# Designing a minibinder for a YkoP-like protein

The target is a YkoP-like domain-containing protein from Clostridiaceae.

Target sequence: MDILKKVIGFYDASLVRMLGWKRVPGSDIGFLYLVPKVYRGKNVVIEDGTVIKRGDCYYEIHMVNTNLKNLDTSYGNLFTMLAEELKLIGKHMEKPENRKYKAVLGITLLHRLARRAGFTIIEIESPIRRHMVSLGENILRSTLRKEKAKKDGKKRVAKECWISQSQLFEMIKE

Starting binder sequence: MTITREEFEELEKEDDYDEMDRAVDLFFLRAREAKGDGDYRAAFESLDEDQREEVILALRLLFRYPPA

Modelled complex:
Amino acid sequence: MDILKKVIGFYDASLVRMLGWKRVPGSDIGFLYLVPKVYRGKNVVIEDGTVIKRGDCYYEIHMVNTNLKNLDTSYGNLFTMLAEELKLIGKHMEKPENRKYKAVLGITLLHRLARRAGFTIIEIESPIRRHMVSLGENILRSTLRKEKAKKDGKKRVAKECWISQSQLFEMIKE
Amino acid sequence: MTITREEFEELEKEDDYDEMDRAVDLFFLRAREAKGDGDYRAAFESLDEDQREEVILALRLLFRYPPA
């Protein structure tokens, strides 16, 4: 489905341009984008004890497929690059002007993978938002998959994945 | 980002553990078995073609969602 992949790439590029998403500072590869936000939901408790409350600042992160398509085919290094991007986010948050950002939020069907990277996994509280996000991501999964799985199995549910400023600071120390 | 053999075997028992989850975890298990400091390339190349495609797809989907 090359046409659909081109549409997805155009959509991604348009989102970045229209919404002013910025690459992680210091990242030459730039496959994660940071979006500063103010939290408006119910309290979130991260595994290290950090609590995110209404009014707290945080970063939302997004991956852009266009940048991944242009990357080297050395896919064995891609997960190392994810860890390096997270460290760069931590270094960015260490700057005095950015210390107010208490955590990073990512939303994904791949919450098991995010958990391995140290994220706290929380269900999306709103049933309507949970359904819409999950539906869109499952459609994207089907569109990007090269081979049709005979049993695409269970529909995945997207979840909120939080990692605190303190957790990111610990990752820098390694 | 590693997984032990024991963790892998426990996760395979879960209802919602699918081909993508399995392919990603198998990749990390083999990277760990290749000494942990990671010949990630060797681990990736040890996967069959379907598994490699699932790993690539997982990375493309990670933290990707439309604005809501």

All structures and binding outcomes here are computed, not measured.

## 1. Leu59→Tyr

In the starting binder, our first incumbent, Leu59 of helix 4 rests on target Met63 and Leu78. Would you expect tyrosine to loosen the hold?

No, the predicted hold is about the same, so leucine stays. Tyrosine keeps target Leu78 and trades Met63 for Phe31 and Phe79, apparently an even exchange.

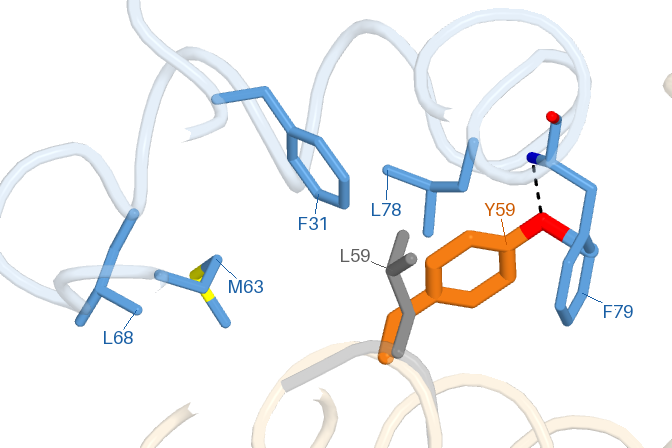
Leu59→Tyr (old side chain gray, new orange) with target Phe31, Met63, Leu78 and Phe79 (blue). Each close-up shows one of several predicted models, with close polar atoms joined by dashes; only those that persist from model to model count as bonds in the text.

## 2. Phe28→Tyr/Leu61→Phe

Binder Phe28, in helix 2, touches target Phe79 and Leu113; binder Leu61, in helix 4, meets target Leu110, Leu140 and Arg141. Would this variant lose grip?

Yes, its modelled grip loosens, and it is dropped. No reliable pose emerges, so contacts cannot explain the loss.

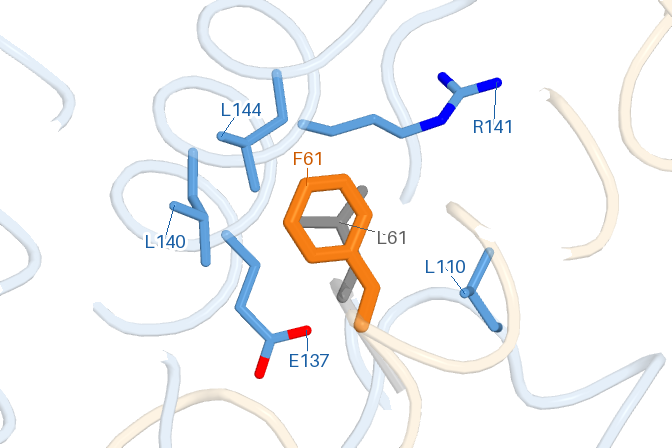
Leu61→Phe with target Leu110, Leu140 and Arg141.

## 3. Thr2→Ser/Leu59→Phe

Binder Thr2 grazes target Arg116, while binder Leu59 lies against target Met63 and Leu78. What might these changes do to binding strength, if anything?

They are predicted to strengthen it, and both are kept. Serine remains peripheral, while phenylalanine meets target Leu78, Phe79 and Leu113. A ring without tyrosine's hydroxyl may suit this greasy patch, though neither change is tested alone.

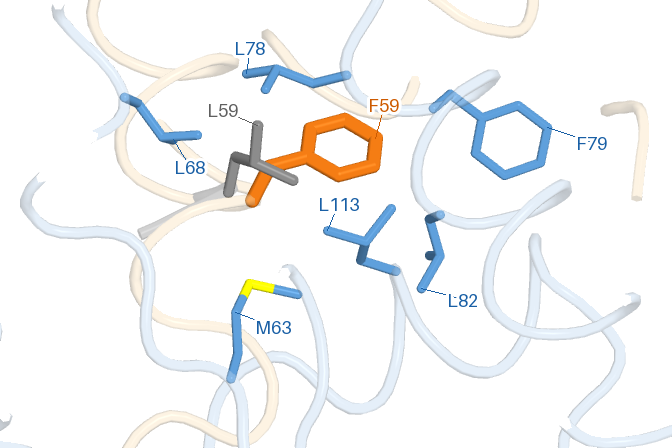
Leu59→Phe with target Leu78, Phe79 and Leu113.

## 4. Phe63→Tyr/Arg64→Ile

In the binder's tail, Phe63 fills a target pocket including Ile61, Thr108, Ala114 and Phe119. Its neighbor Arg64 forms a salt bridge with target Asp12. Is this variant stronger or weaker than the incumbent?

It is predicted to be far weaker and is discarded. There is no dependable pose, but burying a hydroxyl and removing a salt bridge could both be costly.

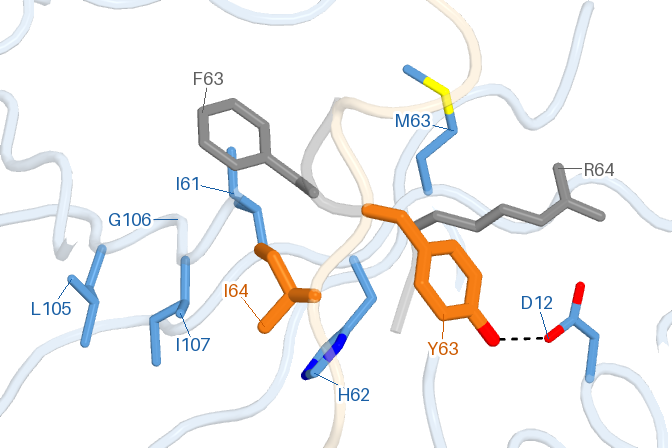
Phe63→Tyr/Arg64→Ile with target Asp12, Ile61 and Met63.

## 5. Glu19→Pro

Glu19, in binder helix 2, only brushes target Arg145, Ala149 and Asp152. Would you expect proline to loosen the hold?

Yes, the computed hold loosens, so glutamate stays. Proline makes no lasting contact, and binder Glu14 and Asp16 lose salt bridges to target Arg112, although binder Asp25 gains one. Proline's rigidity may reshape the preceding loop.

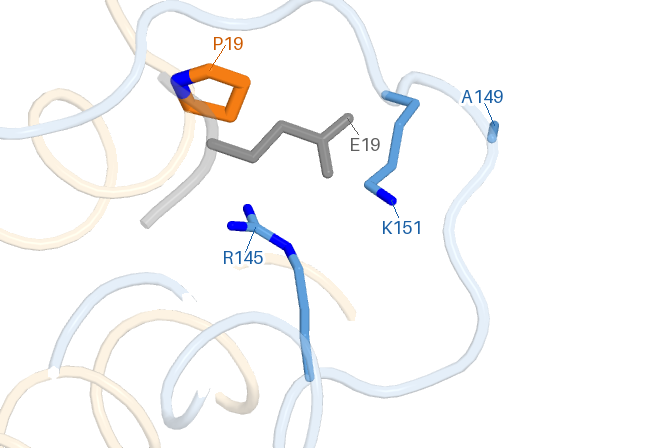
Glu19→Pro with target Arg145, Ala149 and Lys151.

## 6. Phe44→Leu/Phe63→Asp

Phe44, in binder helix 3, covers target Ser74, Tyr75 and Gly76; binder Phe63 occupies its pocket, hydrogen-bonding backbone to backbone with target Met63. Would this variant lose grip?

Yes, its predicted grip weakens, and the incumbent stands. The binder shifts, leucine scarcely reaches target Tyr75, and aspartate lies by target Asn65 and Leu68. The largely nonpolar pocket probably disfavors a charge.

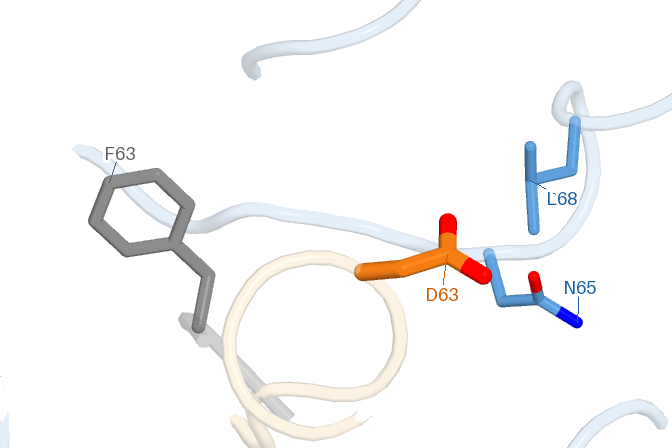
Phe63→Asp with target Asn65 and Leu68, the old binder overlaid on the new pose.

## 7. Asp18→Lys/Ile56→Val/Leu61→Phe

Binder loop residue Asp18 pairs with target Arg141 and Arg156. In binder helix 4, Ile56 touches target Leu78, and Leu61 touches target Leu110, Leu140 and Arg141. How would you expect binding to respond?

It is predicted to weaken greatly, so nothing is kept. No trustworthy pose results. Lysine may repel the arginines, and crowding at position 61 is plausible, since both variants with phenylalanine there fare poorly.

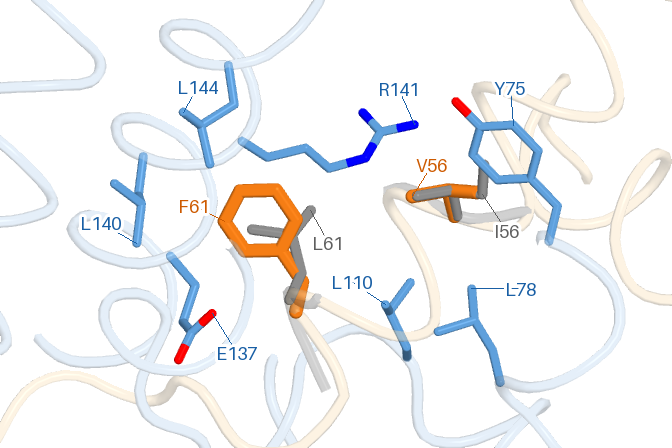
Ile56→Val/Leu61→Phe with target Leu78, Leu110, Leu140 and Arg141.

## 8. Phe28→Leu/Tyr65→Gly/Pro66→Arg

Binder Phe28 contacts target Phe79, Leu113 and Arg116. In the tail, Tyr65 touches target Tyr11, Asp12 and Leu140, and Pro66 touches target Leu15 and Trp21. Which describes this variant, stronger or weaker?

Stronger, by prediction, and it becomes the incumbent. Leucine retains target Phe79 and Arg116. Glycine's backbone hydrogen-bonds to target His62, Ile107 and Glu137, while arginine keeps proline's partners and adds a salt bridge to target Asp12. A more flexible tail may settle better, but no single change can be credited.

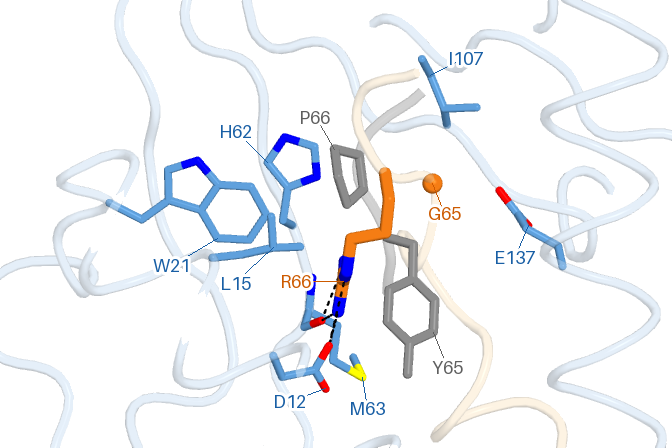
Tyr65→Gly/Pro66→Arg with target Asp12, Trp21, His62 and Ile107.

## 9. Glu53→Asp

Glu53, in binder helix 4, forms a salt bridge with target Lys146. Would shortening it loosen the hold?

No, the modelled hold is essentially unchanged, and glutamate stays. Aspartate makes the same bridge, suggesting that either acid can reach.

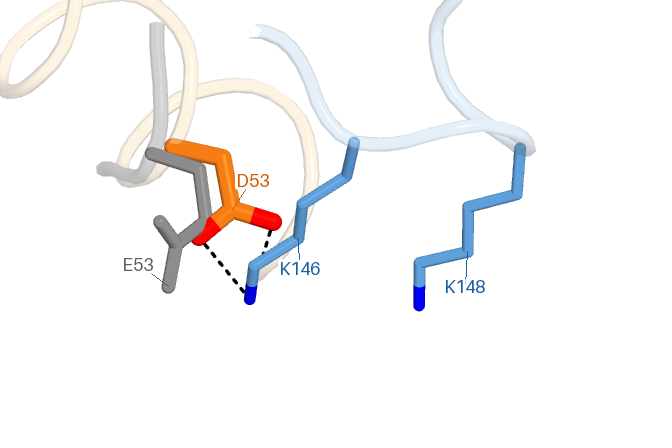
Glu53→Asp with target Lys146 and Lys148.

## 10. Tyr17→Thr/Arg64→Lys/Arg66→Asn

Binder loop residue Tyr17 leans on target Arg112. Both tail arginines pair with target Asp12, and Arg66 also lies against target Tyr11, Leu15 and Trp21. Would this variant lose grip?

Yes, its computed grip slackens, and it is set aside. Lysine preserves Arg64's contacts, but threonine only skims target Arg112, and asparagine exchanges Arg66's contacts for a hydrogen bond to target His62. Those losses are the likelier causes.

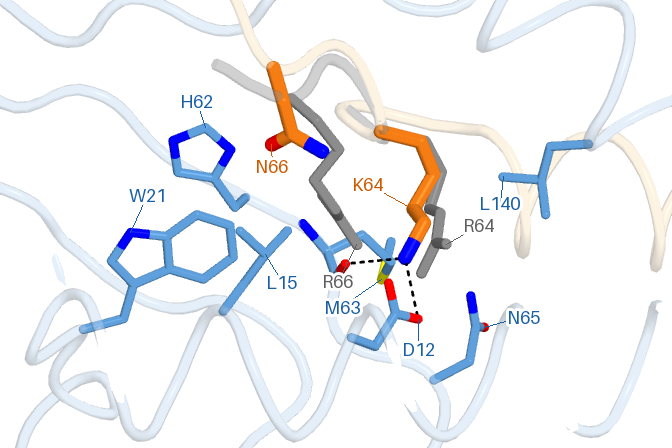
Arg64→Lys/Arg66→Asn with target Asp12, Leu15, Trp21 and His62.

## 11. Tyr40→Met/Phe63→Leu/Pro67→Phe

Tyr40, in binder helix 3, touches target Phe79. In the tail, Phe63 fills its pocket and Pro67 hardly meets the target. What would these changes do to binding?

Predicted binding falls sharply, and the incumbent remains. In a shifted pose, methionine touches target Gly76 and Phe79, the new phenylalanine finds no steady partner, and leucine moves to target Met63, Leu68 and Leu71. Vacating the pocket probably contributes.

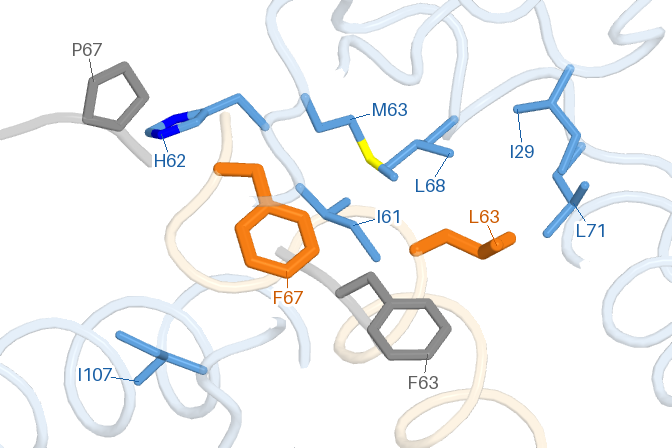
Phe63→Leu/Pro67→Phe with target Met63, Leu68 and Leu71, the old binder overlaid on the new pose.

## 12. Asp25→Asn/Ala58→Gly/Phe63→Trp

On the binder, Asp25 of helix 2 pairs with target Arg116, Ala58 of helix 4 touches target Leu110, and Phe63 sits in its pocket. Is this variant stronger or weaker?

It is modelled as weaker and is dropped. Tryptophan stays in the pocket, also reaching target Leu32 and Cys161, but asparagine loses the salt bridge and glycine nearly loses target Leu110. Either those losses or the bulkier ring could be responsible.

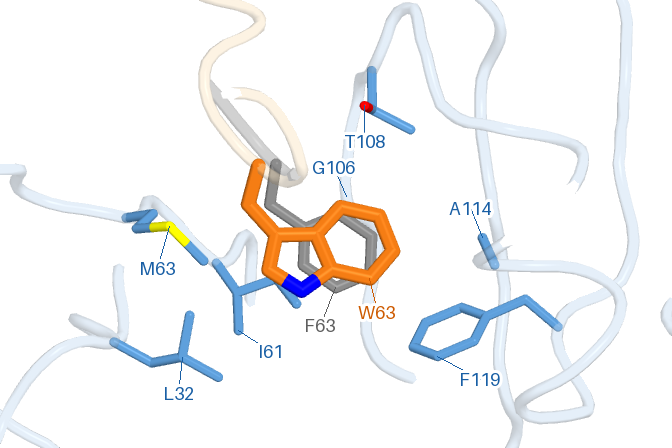
Phe63→Trp with target Leu32, Ile61, Ala114 and Phe119.

## 13. Arg60→Met

Arg60, in binder helix 4, hydrogen-bonds through its backbone to target Asn65. Would you expect methionine to loosen the hold?

No, the predicted hold tightens, and methionine is kept. It preserves that bond and nestles against target Lys5 and Asn65. Removing a positive charge near the lysine probably helps.

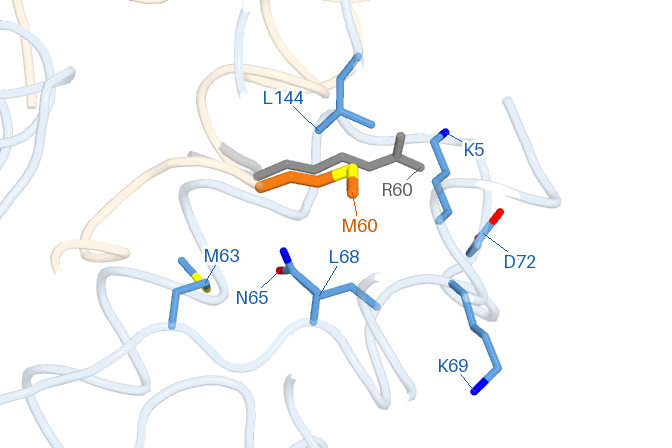
Arg60→Met with target Lys5, Asn65 and Leu68.

## 14. Asp18→Ser/Val24→Ala/Phe27→Val

Binder Asp18 bridges to target Arg141 and Arg156 but lies near target Asp152. In binder helix 2, Val24 touches target Leu113 and Phe27 touches target Phe79. Would smaller side chains cost grip?

No, the computed grip tightens, and all three carry forward. Serine and alanine make only glancing contacts, valine retains target Phe79, and binder Phe59 gains contact with target Leu113. Less repulsion or closer seating may outweigh the lost bridges.

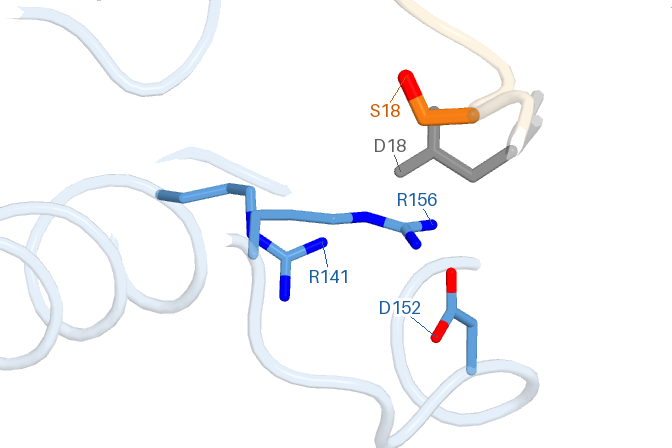
Asp18→Ser with target Arg141, Asp152 and Arg156.

## 15. Met20→Glu

Met20, in binder helix 2, lies against target Leu110 and Arg141. What would you expect an acid here to do to binding?

It is predicted to strengthen it, giving a new incumbent. Glutamate keeps both contacts and forms salt bridges with target Arg141 and Arg145, which likely outweigh repulsion from target Asp152.

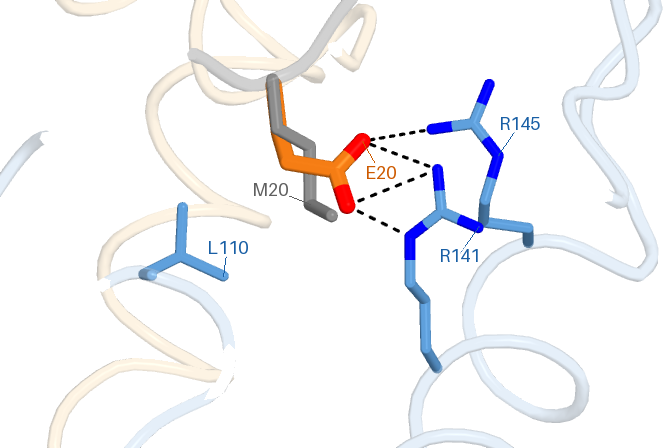
Met20→Glu with target Leu110, Arg141 and Arg145.

## 16. Val55→Phe

Val55, in binder helix 4, touches target Phe79. Does phenylalanine make a stronger binder or a weaker one?

Neither: predicted binding is comparable, so valine stays. The ring adds target Leu78, but binder Glu20 loses its packing against target Leu110 and Arg141, perhaps cancelling the gain.

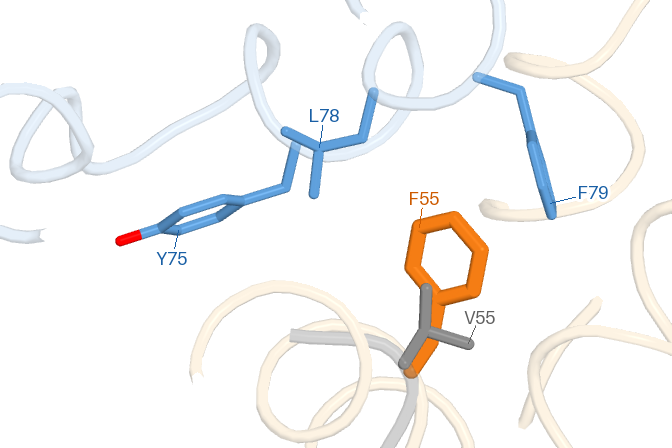
Val55→Phe with target Tyr75, Leu78 and Phe79.

## What the target wants

The best design is variant 15, predicted to bind far better than the start. It carries Thr2→Ser/Asp18→Ser/Met20→Glu/Val24→Ala/Phe27→Val/Phe28→Leu/Leu59→Phe/Arg60→Met/Tyr65→Gly/Pro66→Arg.

Final binder sequence: MSITREEFEELEKEDDYSEEDRAADLVLLRAREAKGDGDYRAAFESLDEDQREEVILAFMLLFRGRPA

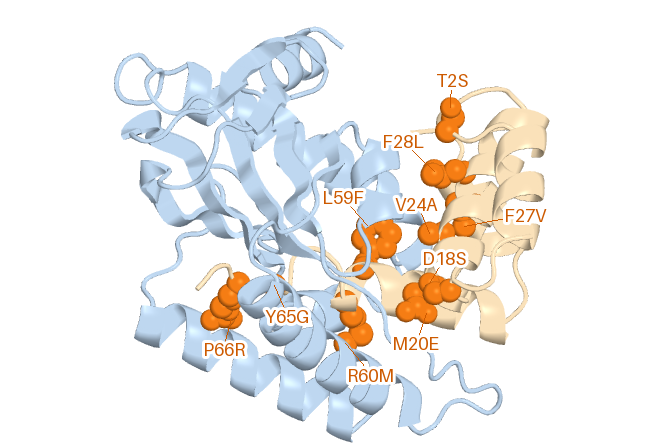
The final complex, with the target pale blue, the binder pale orange and changed side chains as orange spheres.

The predictions favor a nonpolar anchor of binder Phe59, Met60, Leu61 and Phe63, with modest side chains at 24, 27 and 28 beside target Phe79. In the tail, they favor Gly65 for backbone hydrogen bonding and long positive side chains at 64 and 66, although Arg66's contacts do not persist in the final model. Binder acids at 14, 16, 20, 21 and 25 complement the target's arginines.

They disfavor proline at 19 and arginine at 60. Replacing Phe63 or putting phenylalanine at 61 also looks risky: every such variant has weaker predicted binding, though each carries other changes too.